Engineer: The target is a bacterial ABC transporter ATP-binding protein: MLETQGLQYAYHAAKKFHFPDIVCRDGRALLILGQSGKGKTTLLHLLALLLRPEKGVIRIGNEEATSLSPSGLARLRAGRIGIVYQRAHFVNALSVLDNLLISNYLAGRKPDRQKAAYLAEQLGFAEHLQKKTFQLSQGEQQRVSIARALMNAPSVILADEPTSNLDDINCDRVIRLLKEQSAQINASLIVVTHDQRLKDTFEDRISL

The starting nanobody, numbered sequentially like the target, is: EVQLVESGGGLVQAGGSLRLSCVASGILFSLKLAAWYRQPPGNERDWVATIFKSIIYYADSVKGRFTVSRDNAKNTLYLQMNSLEPEDTATYYCWDEEFNIWGQGTLVTVSS

Backbone model:
Amino acid sequence: MLETQGLQYAYHAAKKFHFPDIVCRDGRALLILGQSGKGKTTLLHLLALLLRPEKGVIRIGNEEATSLSPSGLARLRAGRIGIVYQRAHFVNALSVLDNLLISNYLAGRKPDRQKAAYLAEQLGFAEHLQKKTFQLSQGEQQRVSIARALMNAPSVILADEPTSNLDDINCDRVIRLLKEQSAQINASLIVVTHDQRLKDTFEDRISL
Amino acid sequence: EVQLVESGGGLVQAGGSLRLSCVASGILFSLKLAAWYRQPPGNERDWVATIFKSIIYYADSVKGRFTVSRDNAKNTLYLQMNSLEPEDTATYYCWDEEFNIWGQGTLVTVSS
């Protein structure tokens, strides 16, 4: 479960953001719609614990993330938050498998090859585990990126513009995949985008 | 604000050397998994090198000529470029995995 209250952030006196309060329950999905310049990226970085808010509180489960030390934030981010970016970036020199295992490593956990194999089967790239990521199609790389976000069984999944460059068929496929995988692990899914096609596919939404 | 700032680019003759810097700022920022890319004029951005903890991976086109190093105390990633060739002409960018951000780039021009 992710909750926020009174979130504010200022880059400087002339560029301040006040965000609505957010609640996304376990196993639920929330759409955050906003156009360029409305603070989508700032909000994403705040929810990802990459920026500290000027004011307000962020809670992930029973933890108040905004009160943690820098090391506590890094631990919470690595273990509880999965992020799917619009464009996947991988360690080019490593296999698909090793790119998945990086998530465990960054969270201070033992490599979970069984989980990686399971996700690769579920997401349809098991035959590619020993390949380098540049050998995969863009759609396959996207599914690897989703698997990487799931490796630590996060409490929160953030998706940044996951459908913006996709046709309607693939947009629908990606959104269904994200919802199915997040629900399977009882995670809170938050999609942050300007893509108006998603407006009617979510029961819960916020406009910025 | 979290930023990556590249510097050290310029004009150099073929066979010369340059050292690029990428300085990271921000209290939540680290360079645990970072990379150098380059974008030649009119072309796509190409991978140059990746640093992951203490291991460094290089693209074949630069191996043996380029060296990556890191100063964790200064949050700075370096790219030492030796034996430069005209095809190394590009805008060079650093990238950080954790924030998924890029710098604004620094232009390297290698003249024949």
């Amino acid at each position: 479960m992710l909750e926020t209250q009174g979130l504010q952030y200022a880059y400087h006196a002339a560029k301040k953001f006040h965000f609505p309060d957010i609640v996304c329950r376990d196993g639920r999905a929330l759409l955050i719609l906003g156009q360029s310049g409305k603070g989508k990226t700032t909000l994403l970085h705040l929810l990802a614990l990459l920026l500290r808010p000027e004011k307000g509180v962020i809670r992930i489960g029973n933890e108040e993330a905004t009160s943690l030390s820098p090391s506590g934030l890094a631990r919470l981010r690595a273990g509880r938050i999965g992020i799917v970016y619009q464009r996947a970036h991988f360690v080019n020199a490593l296999s698909v498998l090793d790119n998945l295992l990086i998530s465990n490593y960054l969270a201070g956990r033992k490599p979970d090859r069984q989980k990686a194999a399971y996700l690769a089967e579920q997401l349809g790239f098991a035959e590619h585990l020993q390949k380098k990521t540049f050998q995969l199609s863009q759609g396959e790389q996207q599914r690897v990126s989703i698997a990487r976000a799931l490796m630590n069984a996060p409490s929160v999944i953030l998706a940044d513009e996951p459908t913006s460059n996709l046709d309607d068929i693939n947009c629908d496929r990606v959104i269904r995949l994200l919802k199915e995988q997040s629900a399977q692990i009882n995670a809170s899914l938050i999609v942050v985008t300007h893509d108006q096609r998603l407006k009617d596919t979510f029961e819960d939404r916020i406009s910025l | 604000e979290v930023q990556l700032v590249e510097s050290g680019g310029g004009l150099v003759q073929a066979g010369g050397s340059l050292r690029l810097s990428c300085v990271a700022s921000g209290i939540l920022f680290s360079l645990k998994l970072a990379a150098w890319y380059r974008q030649p004029p009119g072309n796509e951005r190409d991978w140059v090198a990746t640093i992951f903890k203490s291991i460094i991976y290089y693209a074949d086109s630069v191996k043996g000529r380029f060296t990556v190093s890191r100063d964790n105390a200064k949050n700075t990633l370096y790219l030492q470029m030796n034996s430069l060739e005209p095809e190394d002409t590009a805008t060079y960018y650093c990238w950080d995995e954790e924030f998924n951000i890029w710098g604004q780039g620094t232009l390297v021009t290698v003249s024949s």

Analyst: All structures and outcomes here are computed, and none has been tested experimentally.

Engineer: Round 1 is Y57->A/E98->Q. The binder's Y57, in CDR2, rests on target A93 and L94, and E98, in CDR3, forms a salt bridge with target R77. What happens?

Analyst: It comes out behind the start in the prediction, with no reliable bound pose. Losing the ring, the charge or both could be responsible.

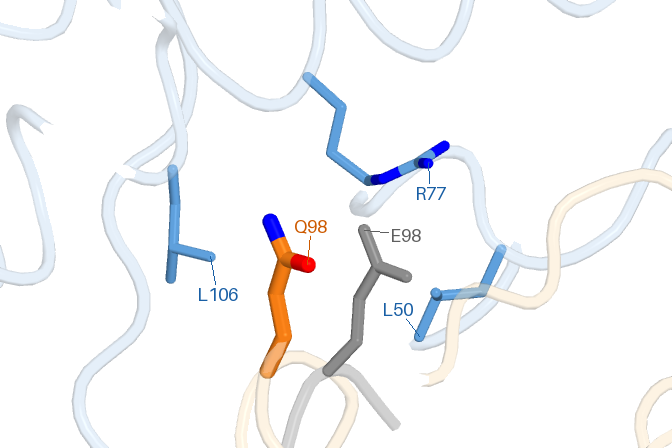
Binder mutation E98->Q near target L50, R77 and L106, with the old side chain gray, the new one orange and target residues blue. Here and below, any dashes link polar atoms that lie close in one sampled model; the description keeps to bonds found in a majority of the models.

Engineer: Round 2 is F52->G/K53->Y/Y57->F, all in CDR2. F52 lies against the target's helical I102 and Y105, and K53 also meets Y105.

Analyst: Predicted affinity holds level, so the start remains the reference. G52 has no lasting contact and Y53 only grazes Y105, but F57 covers target V91, A93 and L94. Binder S54 gains hydrogen bonds to Y105 and binder L33 reaches L106, which may offset the losses.

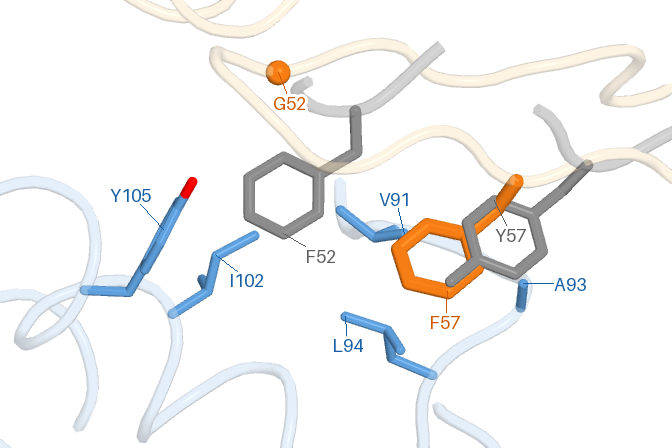
Binder Y57->F and F52->G beside target V91, A93, L94, I102 and Y105.

Engineer: Round 3 tries I27->V/L33->F/F99->N. In CDR1, I27 brushes target R52 and L33 sits on V91, while CDR3's F99 leans on target L50.

Analyst: That is a predicted loss, without a dependable pose. Asparagine may suit the hydrophobic L50 poorly, or F33 may crowd the interface.

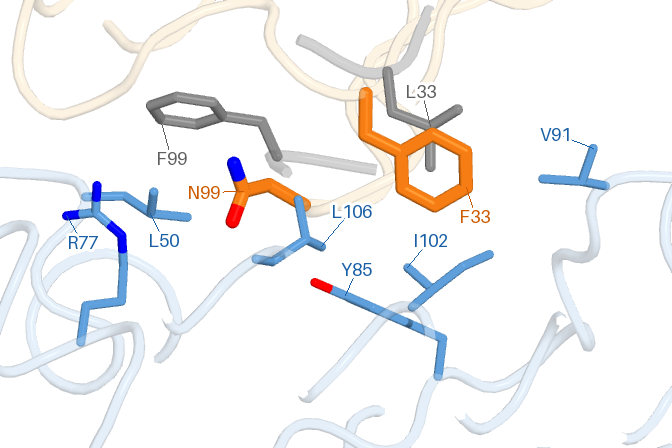
Binder F99->N and L33->F with target L50, R77, Y85, V91, I102 and L106.

Engineer: Round 4 is K53->R/Y57->F/F99->R, at the positions touching target Y105, the A93 and L94 pair, and L50, respectively.

Analyst: It underperforms in silico, and no convincing complex forms. F57 is tolerated in round 2, so suspicion falls on the arginines, particularly R99, which puts a charge where a ring met leucine.

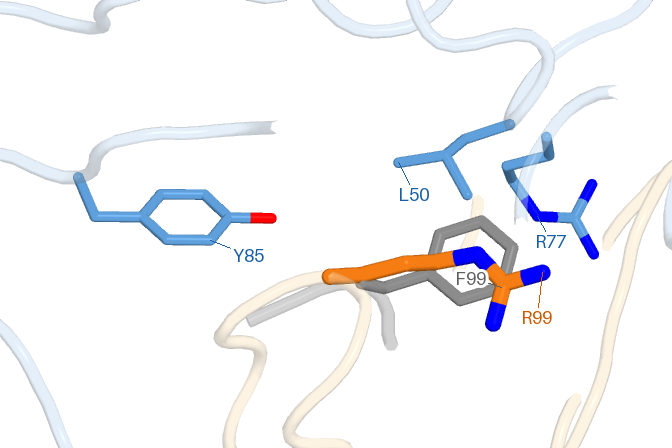
Binder F99->R near target L50, R77 and Y85.

Engineer: What about I27->E/L28->I/F99->L in round 5? I27 skims target R52, its CDR1 neighbor L28 contacts L50 and L51, and F99 shares L50.

Analyst: The prediction is about even, and the reference stays. E27 makes a salt bridge with R52, I28 adds target L73 to the old contacts, and L99 still covers L50. This suggests that a nonaromatic hydrophobic residue can serve at 99.

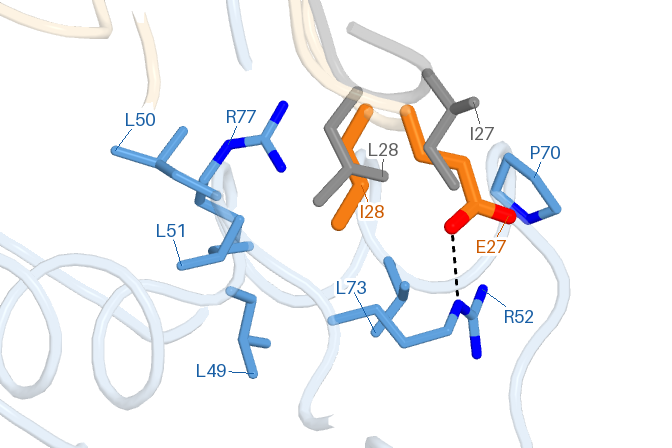
Binder L28->I and I27->E among target residues including L50, L51, R52 and L73.

Engineer: Round 6 is E97->F. This CDR3 glutamate makes only glancing contact with target L106.

Analyst: The predicted gain is large, and this becomes the reference. F97 packs against target H89, V91, I102, L106 and R148, and forms a backbone hydrogen bond with H89. The ring probably fills a largely hydrophobic hollow between loop and helices that a carboxylate suits poorly. Binder E98, F99 and N100 also pick up L106, R77 and H89, respectively, while framework W102 leaves H89.

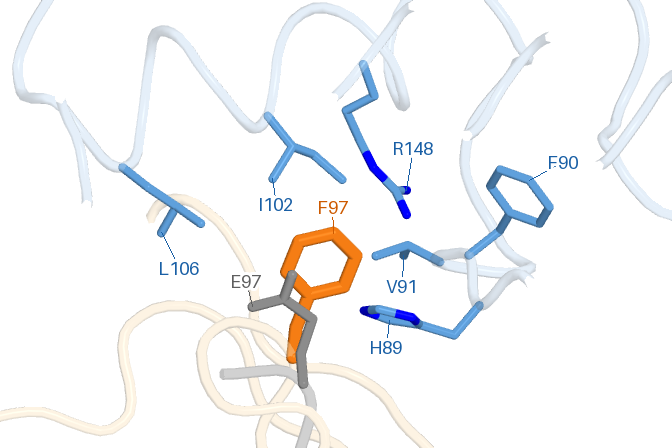
Binder E97->F amid target H89, F90, V91, I102, L106 and R148.

Engineer: Round 7 is F97->Y, adding a hydroxyl to the ring lying between target H89, V91, I102, L106 and R148.

Analyst: Predicted binding is essentially unchanged, so F97 stays. Tyrosine keeps those contacts and adds a hydrogen bond to R148. That bond may only repay the cost of taking the hydroxyl out of water.

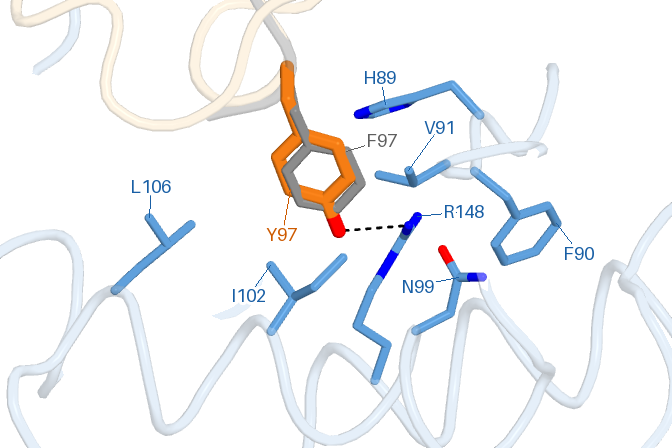
Binder F97->Y with target residues including H89, V91, I102, L106 and R148.

Engineer: Round 8 is F97->D/F99->Q. F97 occupies that hollow, and F99 touches target L50 and R77.

Analyst: Predicted affinity falls sharply, and no pose is trustworthy. Both rings give way to polar groups, probably stripping hydrophobic packing, though their shares cannot be separated.

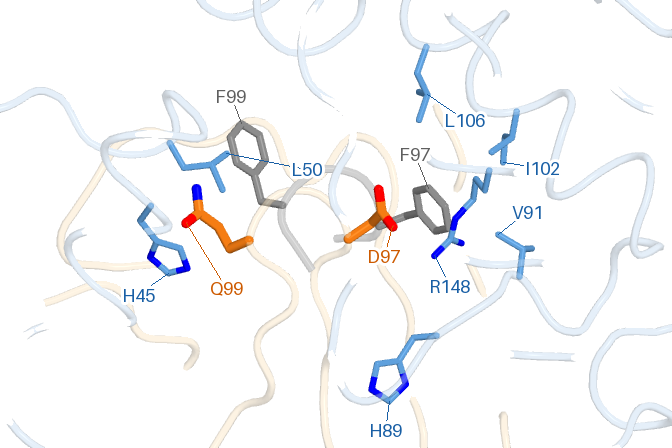
Binder F97->D and F99->Q facing target H45, L50, H89, V91, I102, L106 and R148.

Engineer: Round 9 combines Y57->S/E98->R/F99->R. Y57 covers target A93 and L94, E98 pairs with R77 and touches L106, and F99 meets L50 and R77.

Analyst: It comes out far behind in the prediction, with no settled placement on the target. The new arginines may repel R77, and serine offers little to replace the ring at 57.

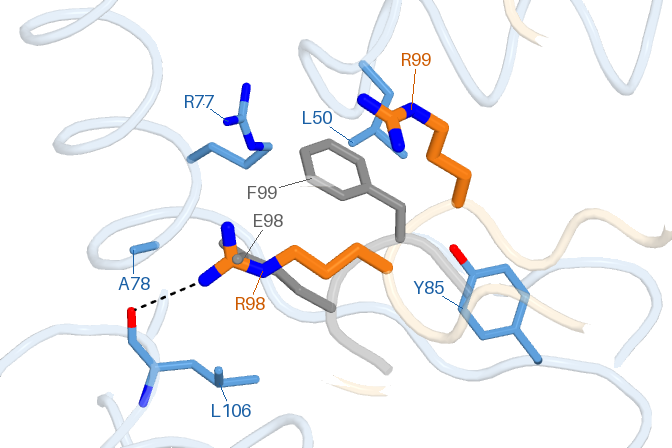
Binder E98->R and F99->R near target L50, R77, A78, Y85 and L106.

Engineer: Round 10 is F97->S/E98->Y, changing the ring by target H89 and V91 and the glutamate paired with R77.

Analyst: This is predicted to weaken binding greatly, and the pose is uncertain. Serine is probably too small for the hollow, and a ring one position along evidently does not make up for it.

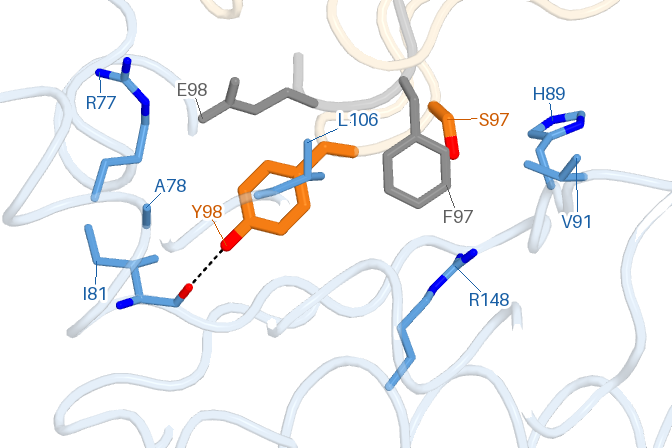
Binder E98->Y and F97->S with target R77, A78, I81, H89, V91, L106 and R148.

Engineer: Round 11 tests L28->I alone. In the current reference model, L28 has no consistent target contact.

Analyst: It is a tie in silico and is not kept. I28 just brushes target P70, and binder N100 gains a hydrogen bond to H89. Position 28 seems peripheral.

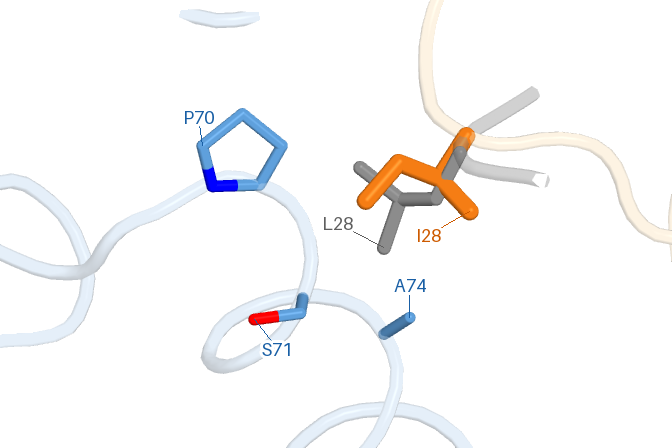
Binder L28->I near target P70, S71 and A74.

Engineer: Round 12 is F52->V/I55->R in CDR2. F52 contacts target L94, I102 and Y105, while I55 has no regular partner.

Analyst: The pair outperforms the reference in silico and replaces it. V52 retains I102 and Y105, and R55 lightly touches Y105. Binder K53 gains a hydrogen bond to Y105's backbone, and E98's backbone gains one to target Y85. Meanwhile F97 loses I102, E98 loses L106 and F99 loses R77. A smaller residue at 52 may let the binder settle differently, but neither mutation is tested alone.

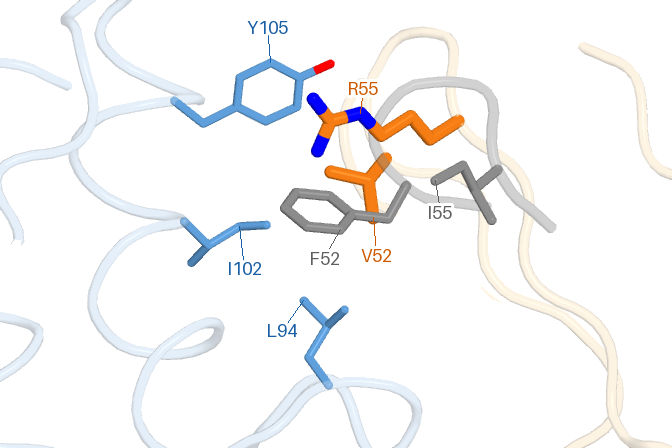
Binder F52->V and I55->R beside target L94, I102 and Y105.

Engineer: Round 13 is L28->F. In the new reference, L28 rests on target P70 and L73.

Analyst: Predicted affinity hardly moves, so the reference stands. F28 finds no stable contact, and binder N100 gains a hydrogen bond to H89. The leucine's packing appears dispensable.

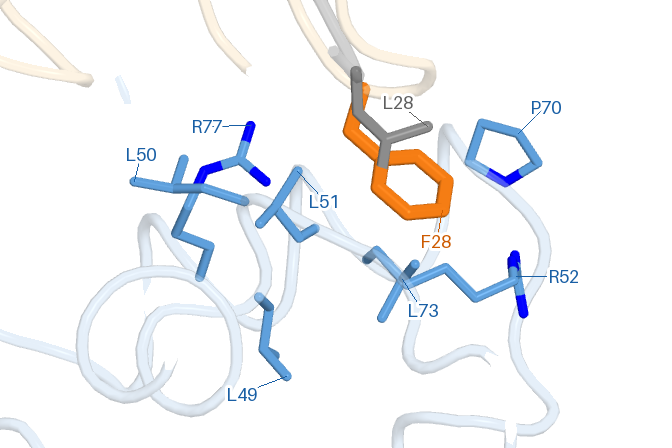
Binder L28->F near target residues including L50, L51, P70 and L73.

Engineer: Round 14 is L28->F/K53->G/E98->D. L28 touches target P70 and L73, and K53 lies on Y105 and bonds to its backbone. E98 has the R77 salt bridge and a backbone hydrogen bond to Y85.

Analyst: This comes out ahead in the prediction and is the new reference. F28 again lacks a partner, G53 grazes Y105 and L106, and binder S54 gains a backbone hydrogen bond to Y105. D98 gives up the salt bridge, keeps the Y85 bond and packs against L50. Since L28->F alone is neutral, the gain probably involves the other mutations, perhaps by letting the loops sit closer.

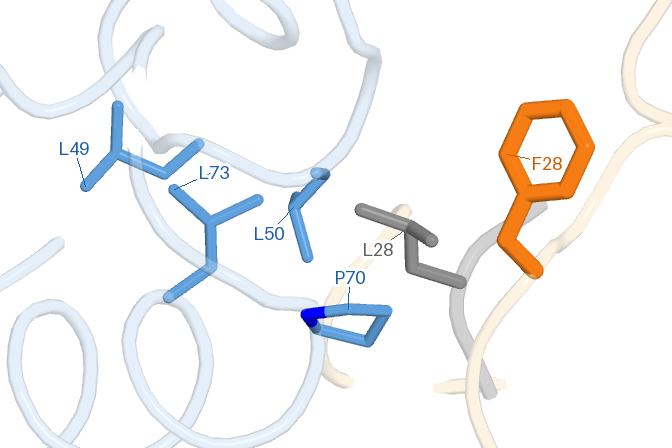
Binder L28->F near target L49, L50, P70 and L73.

Engineer: Round 15 is F29->Y in CDR1, where F29 makes no persistent contact with the target.

Analyst: Predicted affinity falls, and F29 stays. Y29 makes no persistent contact either, so the contacts do not explain the loss.

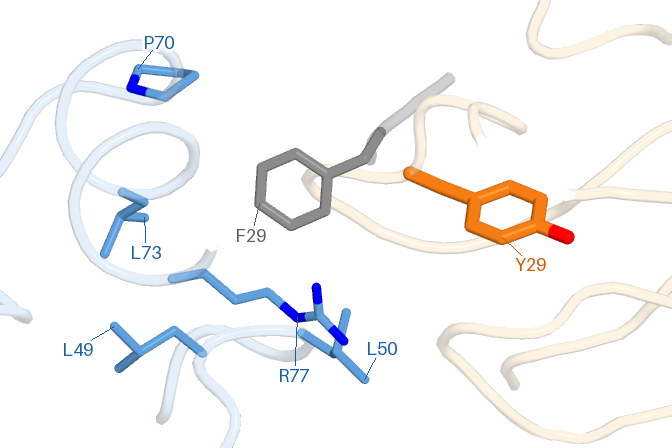
Binder F29->Y with target L49, L50, P70, L73 and R77.

Engineer: Which design is best overall?

Analyst: The round 14 design, carrying L28->F/F52->V/K53->G/I55->R/E97->F/E98->D, has a confidently modelled interface and comes out far ahead of the start in the prediction: EVQLVESGGGLVQAGGSLRLSCVASGIFFSLKLAAWYRQPPGNERDWVATIVGSRIYYADSVKGRFTVSRDNAKNTLYLQMNSLEPEDTATYYCWDFDFNIWGQGTLVTVSS

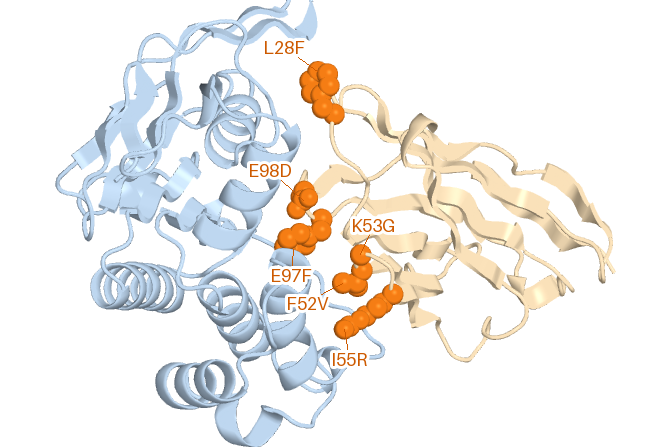
The final complex, with the target pale blue, the binder pale orange and side chains that differ from the start as orange spheres.

Engineer: What does this target want from a binder?

Analyst: The predictions favor an aromatic residue at binder position 97, phenylalanine or tyrosine. Phenylalanine brings the large gain by reaching between target H89, V91 and L106, although it is not among the final model's steady contacts. They also favor a hydrophobic residue at 99, finally against target H45, L50 and L51, and a ring at 57 over V91, A93 and L94. Acidic residues fare best at 98, though the R77 salt bridge is dispensable.

Against the target helix bearing I102, Y105 and L106, the favored CDR2 has compact V52 and G53, with S54 hydrogen bonding to Y105 and R55 lying against it. Unchanged binder residues complete the interface, including L33 on L106, W47 on N92 and A93, W95 on H89 and N100 on Y85. Position 28 tolerates each hydrophobic residue tried.

The predictions disfavor tyrosine at 29. They also disfavor small polar residues at 97, polar or charged ones at 99, small ones at 57 and loss of the acid at 98, though those warnings all come from combined mutations.